Fitting a nanobody to an acidic helical surface

A surface that mixes carboxylates with hydrophobic side chains poses a chemical problem: a binder must cover the nonpolar parts without stripping water from charges it cannot pair. The helical site considered here, on a DNA-binding HxlR family transcriptional regulator from Pseudonocardiaceae, is such a surface, with a few arginines among its acids.

Target sequence: METCRKASEAVRFTGTPTAQVINLLSTRWGVLTLEAVLEGGARFNELQRRLAGISHKVLIDTLRSLQRDGFVRGPLTDPRLTEYLLTPVGCELIELIDEIRCWSEDRWGQLRRARDEFDRARA

Starting nanobody: QVQLVESGGGLVQPGGSLRLSCVDSRSLISYLQTNWYRQAPGKERELVAALRRKGRTKYADSVKGRFTISRDNAKNTVYLQMRDLKPEDTAVYYCNLQRLFRREDDPWGQGTQVTVSS

All structures and binding effects here come from computational prediction, not measurement. Numbering runs sequentially along each chain rather than by an antibody scheme. Mutations are always in the nanobody, and target residues are marked as such. Each candidate is built on and compared with the baseline, the best design so far.

Problem 1. What does R99->N in CDR3 do?

Solution. It is predicted to impair binding greatly. R99 lies against target E35 and E39 and forms a salt bridge with the latter. Asparagine is shorter and neutral, so it probably cannot replace that link, although the candidate has no reliable pose to inspect. The starting design remains the baseline.

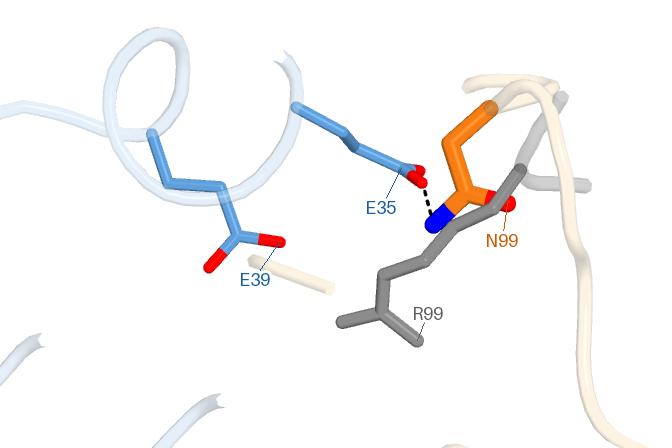
R99->N is shown with the old side chain gray, the new one orange, and target E35 and E39 blue. In every panel, a dashed line is a polar contact in that particular model; only those that persist from model to model count as bonds in the text.

Problem 2. How does K54->R/L100->R, in CDR2 and CDR3, fare?

Solution. This pair is predicted to impair binding severely and is dropped. In the baseline, K54 pairs with target E95, while L100 touches target E35, I97 and D98 and hydrogen-bonds to that E35 through its backbone. The candidate cannot be placed with confidence. Putting a charge beside target I97 may be costly, but the two mutations are not separated.

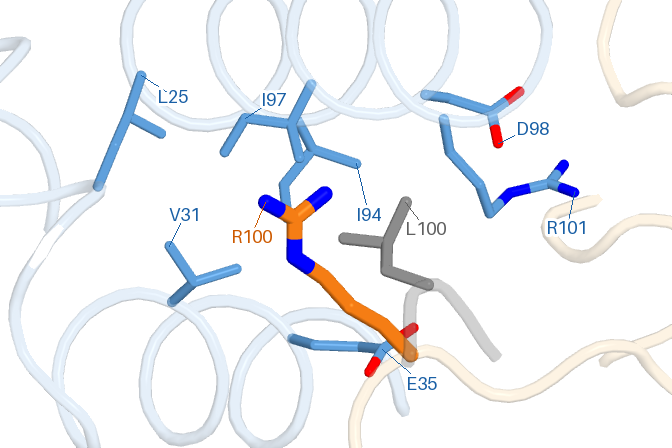
L100->R, laid onto the earlier pose, appears among target V31, E35, I94, I97, D98 and R101.

Problem 3. Does K58->R in CDR2 matter?

Solution. Predicted binding is essentially unchanged, and K58 stays. Either cation makes a salt bridge to target D106, so they seem interchangeable here. Nanobody R52 also comes near the like-charged target R101.

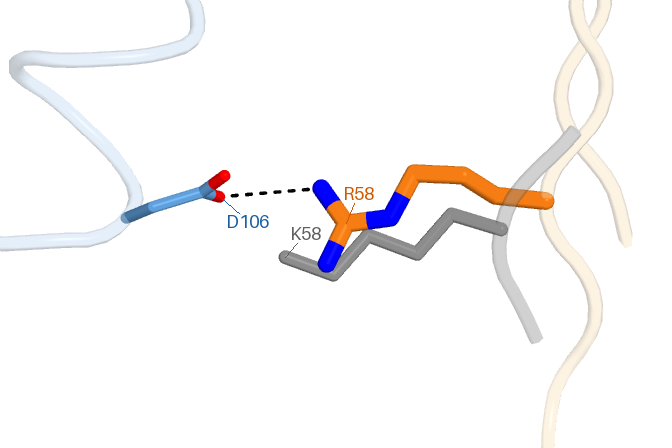
K58->R is shown beside target D106.

Problem 4. What follows from R102->Y in CDR3?

Solution. The mutation is predicted to impair binding and is not kept. The arginine only grazes target E105, whereas tyrosine rests on target L32, and nanobody Q98 gains packing against target R101. However, F101 loses target L32, and R99 loses its packing on target E35 and E39. The ring may gain its contact at its neighbours' expense.

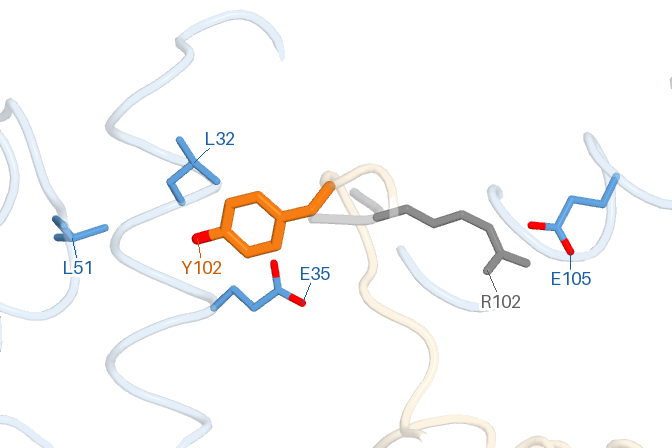
R102->Y is shown with target L32, E35, L51 and E105.

Problem 5. What is the effect of R26->S/R53->N, in CDR1 and CDR2?

Solution. The pair is predicted to improve binding and enters the baseline. Serine makes no consistent contact in this model but removes a positive charge near target R50. Position 53 trades packing and a salt bridge with target E95 for hydrogen bonds to target D98 and E99. The pose shifts, bringing L28, Y31 and Q33 against target L38, C91 and R101 respectively, while K54, R99 and F101 each lose some packing. Reduced repulsion, the new hydrogen bonds or both could be responsible.

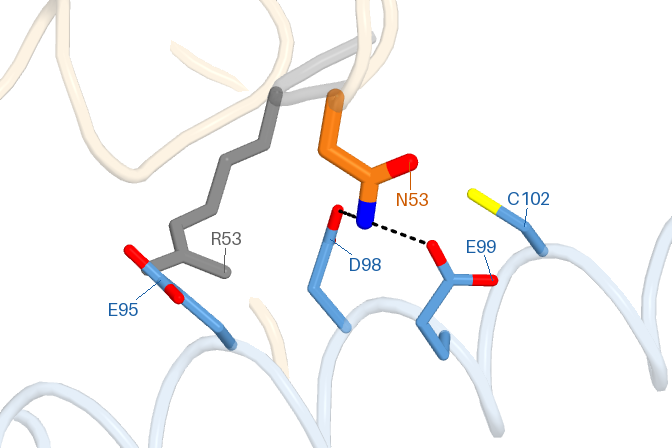
R53->N, with the old binder laid onto the new pose, is shown near target E95, D98, E99 and C102.

Problem 6. How does Q98->D/F101->W/R102->D, all in CDR3, compare?

Solution. It leaves predicted binding about level, so the baseline stands. The new aspartate at 98 forms a salt bridge with target R101 but sits near the negative target E105. Tryptophan covers target V31 and L32, giving up phenylalanine's contact with target I97 and its backbone hydrogen bond to target E35. Position 102 loses the salt bridge to target E39 that it has in this baseline, while S26 and S27 gain contacts. The gains and losses plausibly cancel.

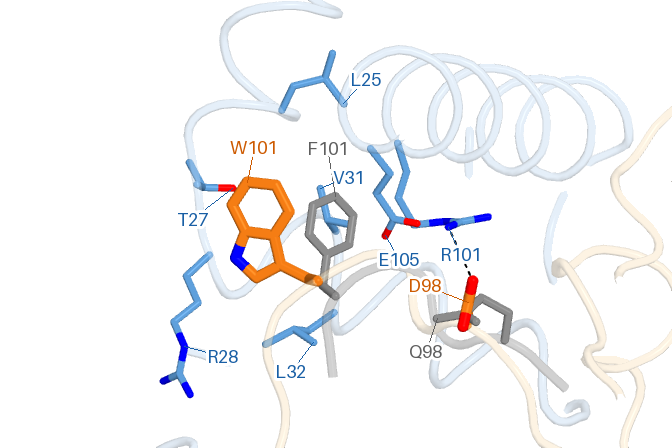
F101->W and Q98->D are shown with target R28, V31, L32, R101 and E105.

Problem 7. What happens with L28->F/R52->E/R56->G, across CDR1 and CDR2?

Solution. The candidate is predicted to impair binding greatly and is discarded. In the baseline, L28 lies on target L38 and E39, and R52 and R56 pair with target D106 and E99 respectively. No dependable pose emerges after the change. Reversing one charge and deleting another opposite these acids is a likely cause, though the bulkier ring may contribute.

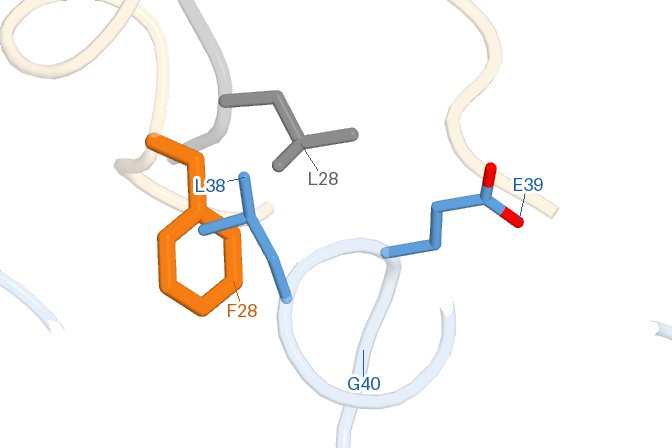
L28->F is shown beside target L38, E39 and G40.

Problem 8. What does R56->F/R99->L, in CDR2 and CDR3, do?

Solution. These mutations are predicted to impair binding sharply, and neither is kept. The salt bridges to target E99 and E39 disappear. Phenylalanine finds no lasting partner, leucine only brushes the surface, and N53 loses its hydrogen bond to target D98. Together with R99->N, this suggests that position 99 needs its positive charge.

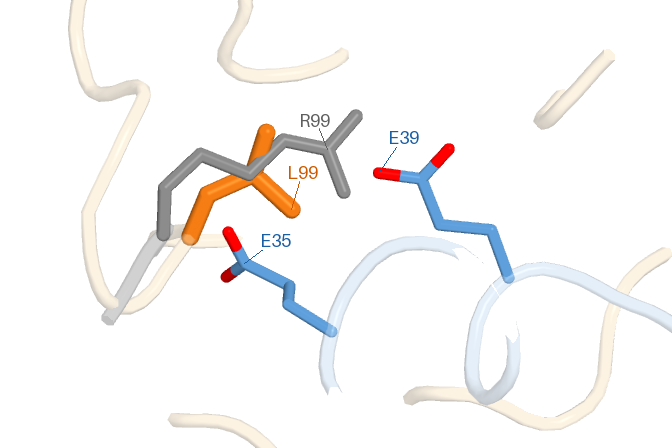
R99->L is shown with target E35 and E39.

Problem 9. How does L28->W/R52->Y/Q98->R, one mutation in each CDR, fare?

Solution. It is predicted to impair binding, so the baseline holds. Tryptophan keeps leucine's packing and adds a hydrogen bond to the backbone of target L38. Tyrosine still touches target C102 but loses the salt bridge to target D106. R98 pairs with target E105 while approaching the positive target R101, mirroring the conflict that aspartate meets there. These electrostatic costs may outweigh the new bonds.

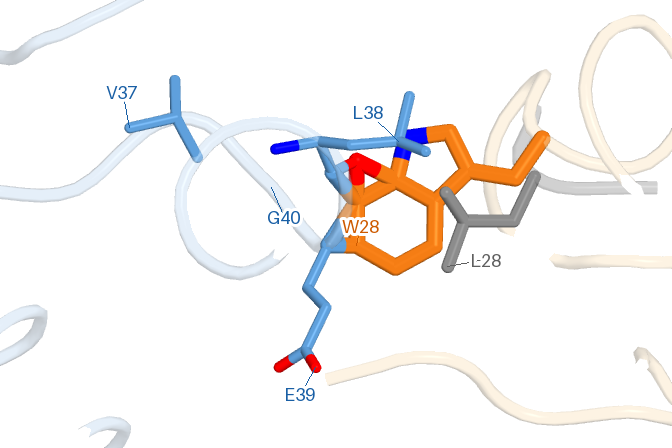
L28->W is shown with target V37, L38, E39 and G40.

Problem 10. What comes of F101->L/R102->L/R103->P in CDR3?

Solution. Together they are predicted to improve binding, and all three are carried forward. L101 lies on target V31 and L32, losing phenylalanine's contacts with target I97 and E35. L102 gives up the salt bridge to target E39 to join it on target L32. Position 103 has no stable contact before or after. Nearby, Q98 gains a hydrogen bond to target E105, and R99 and L100 gain packing on target E35 and V31. The leucines may suit this nonpolar patch and proline may steady the loop, but no single mutation can be credited.

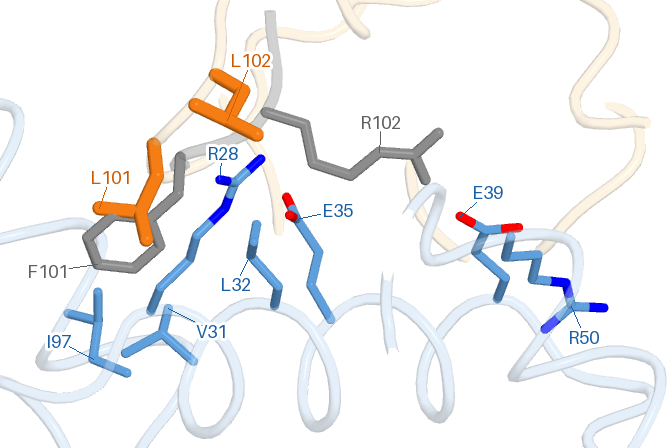
F101->L and R102->L are shown with target V31, L32, E35, E39 and I97.

Problem 11. What is the effect of R56->I/L101->I/L102->I, in CDR2 and CDR3?

Solution. This set is predicted to impair binding and is left behind. Position 56 has no persistent contact in either model, and the isoleucines touch the same target side chains as the leucines. Q98 loses its hydrogen bond to target E105, and L100 moves from target V31 to target I94. Branching closer to the backbone may alter the loop, but the contacts do not clearly explain the result.

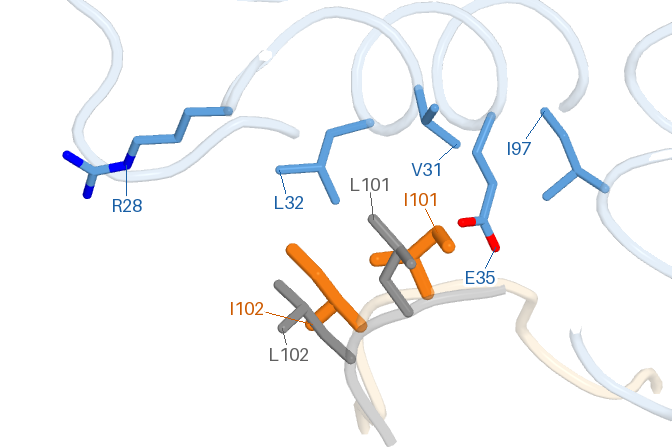
L101->I and L102->I are shown with target R28, V31, L32, E35 and I97.

Problem 12. Does D106->N in the nanobody's CDR3 matter?

Solution. The mutation is predicted to improve binding and joins the baseline. Neither side chain consistently touches the target, and the only contact change is the loss of Q98's hydrogen bond to target E105, so contacts do not account for the gain. One possibility is that removing a negative charge helps near an acidic surface.

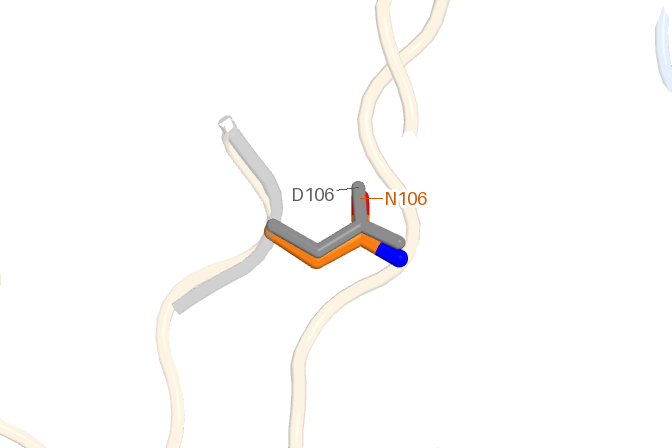
Nanobody D106->N is shown, with no target residue close enough to draw.

Problem 13. What does Y31->N/L100->M, in CDR1 and CDR3, do?

Solution. The pair is predicted to impair binding greatly and is rejected. Y31 spans target L38, C91 and E95, whereas asparagine reaches only the first. Methionine retains target E35, I94 and I97 but loses target V31 and D98. Thinner packing at either position could explain the decline.

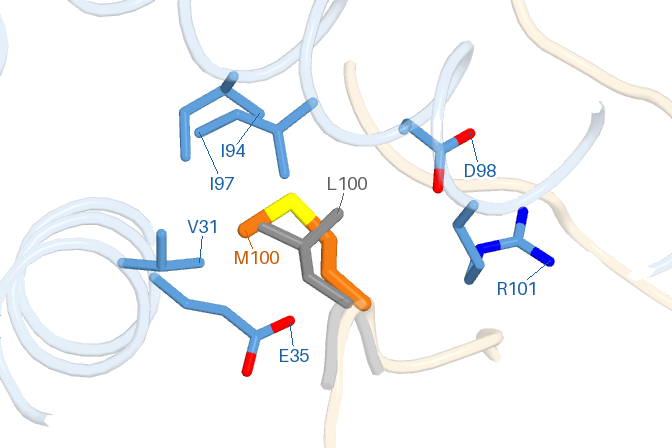
L100->M is shown among target V31, E35, I94, I97, D98 and R101.

Problem 14. How does Y31->K/L100->P, at the same positions, compare?

Solution. It too is predicted to impair binding severely, leaving the baseline in place. Lysine forms a salt bridge with target E95 but abandons target L38 and C91. Proline loses target V31, I94 and I97, along with the backbone hydrogen bond to target E35, as expected of a residue with no amide hydrogen. L101 picks up such a bond, but the new polar contacts apparently cannot replace the hydrophobic ones.

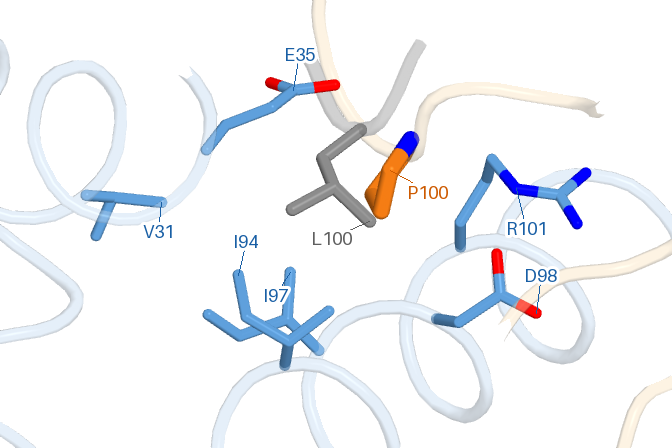
L100->P is shown among target V31, E35, I94, I97, D98 and R101.

Problem 15. What follows from S26->L/Q33->R in CDR1?

Solution. The candidate is predicted to impair binding greatly and is not adopted. In this baseline S26 touches target E39, and Q33 lies against target R101 and hydrogen-bonds to it. The candidate's pose is too uncertain to read. An arginine facing another arginine would plausibly be repelled, though leucine may also fit poorly.

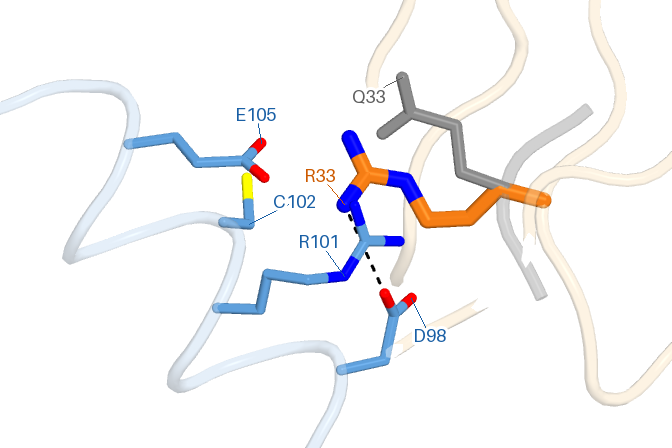
Q33->R is shown with target D98, R101, C102 and E105.

The best design is candidate 12, which carries R26->S/R53->N/F101->L/R102->L/R103->P/D106->N. These mutations are predicted to improve binding greatly over the start, and the interface is modelled with confidence.

Final nanobody: QVQLVESGGGLVQPGGSLRLSCVDSSSLISYLQTNWYRQAPGKERELVAALRNKGRTKYADSVKGRFTISRDNAKNTVYLQMRDLKPEDTAVYYCNLQRLLLPEDNPWGQGTQVTVSS

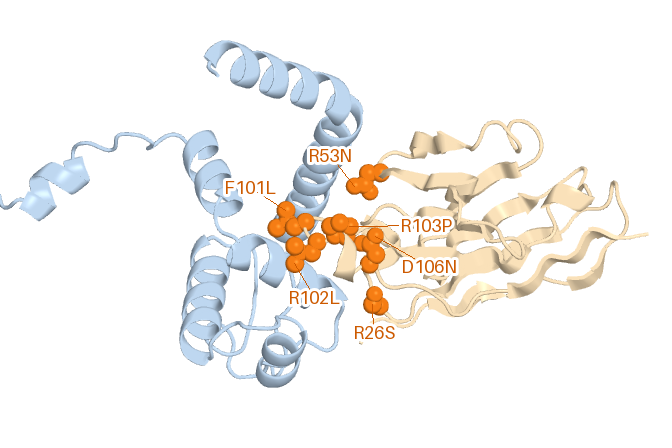
The whole final complex shows the target in pale blue and the nanobody in pale orange, with side chains that differ from the start as orange spheres.

The predictions favor a hydrophobic centre flanked by matched polar groups. Nanobody L100 sits against target V31, I94 and I97, with its backbone bonded to target E35. Leucines at 101 and 102 extend the cover to target L32, while L28 and the aromatic Y31 meet target L38. Around them, cations face acids: R99 pairs with target E35 and E39, R52 with target D106, and R56, less consistently, with target E99. Of these, only R99 is supported by a single mutation.

Neutral amides appear to suit positions 33 and 98 beside target R101, position 53 beside target D98, and position 106 outside the contact area. The models argue against removing the paired arginines, placing cations beside target R50 or R101, and sacrificing the packing of Y31 and L100, although most of that evidence comes from combined mutations.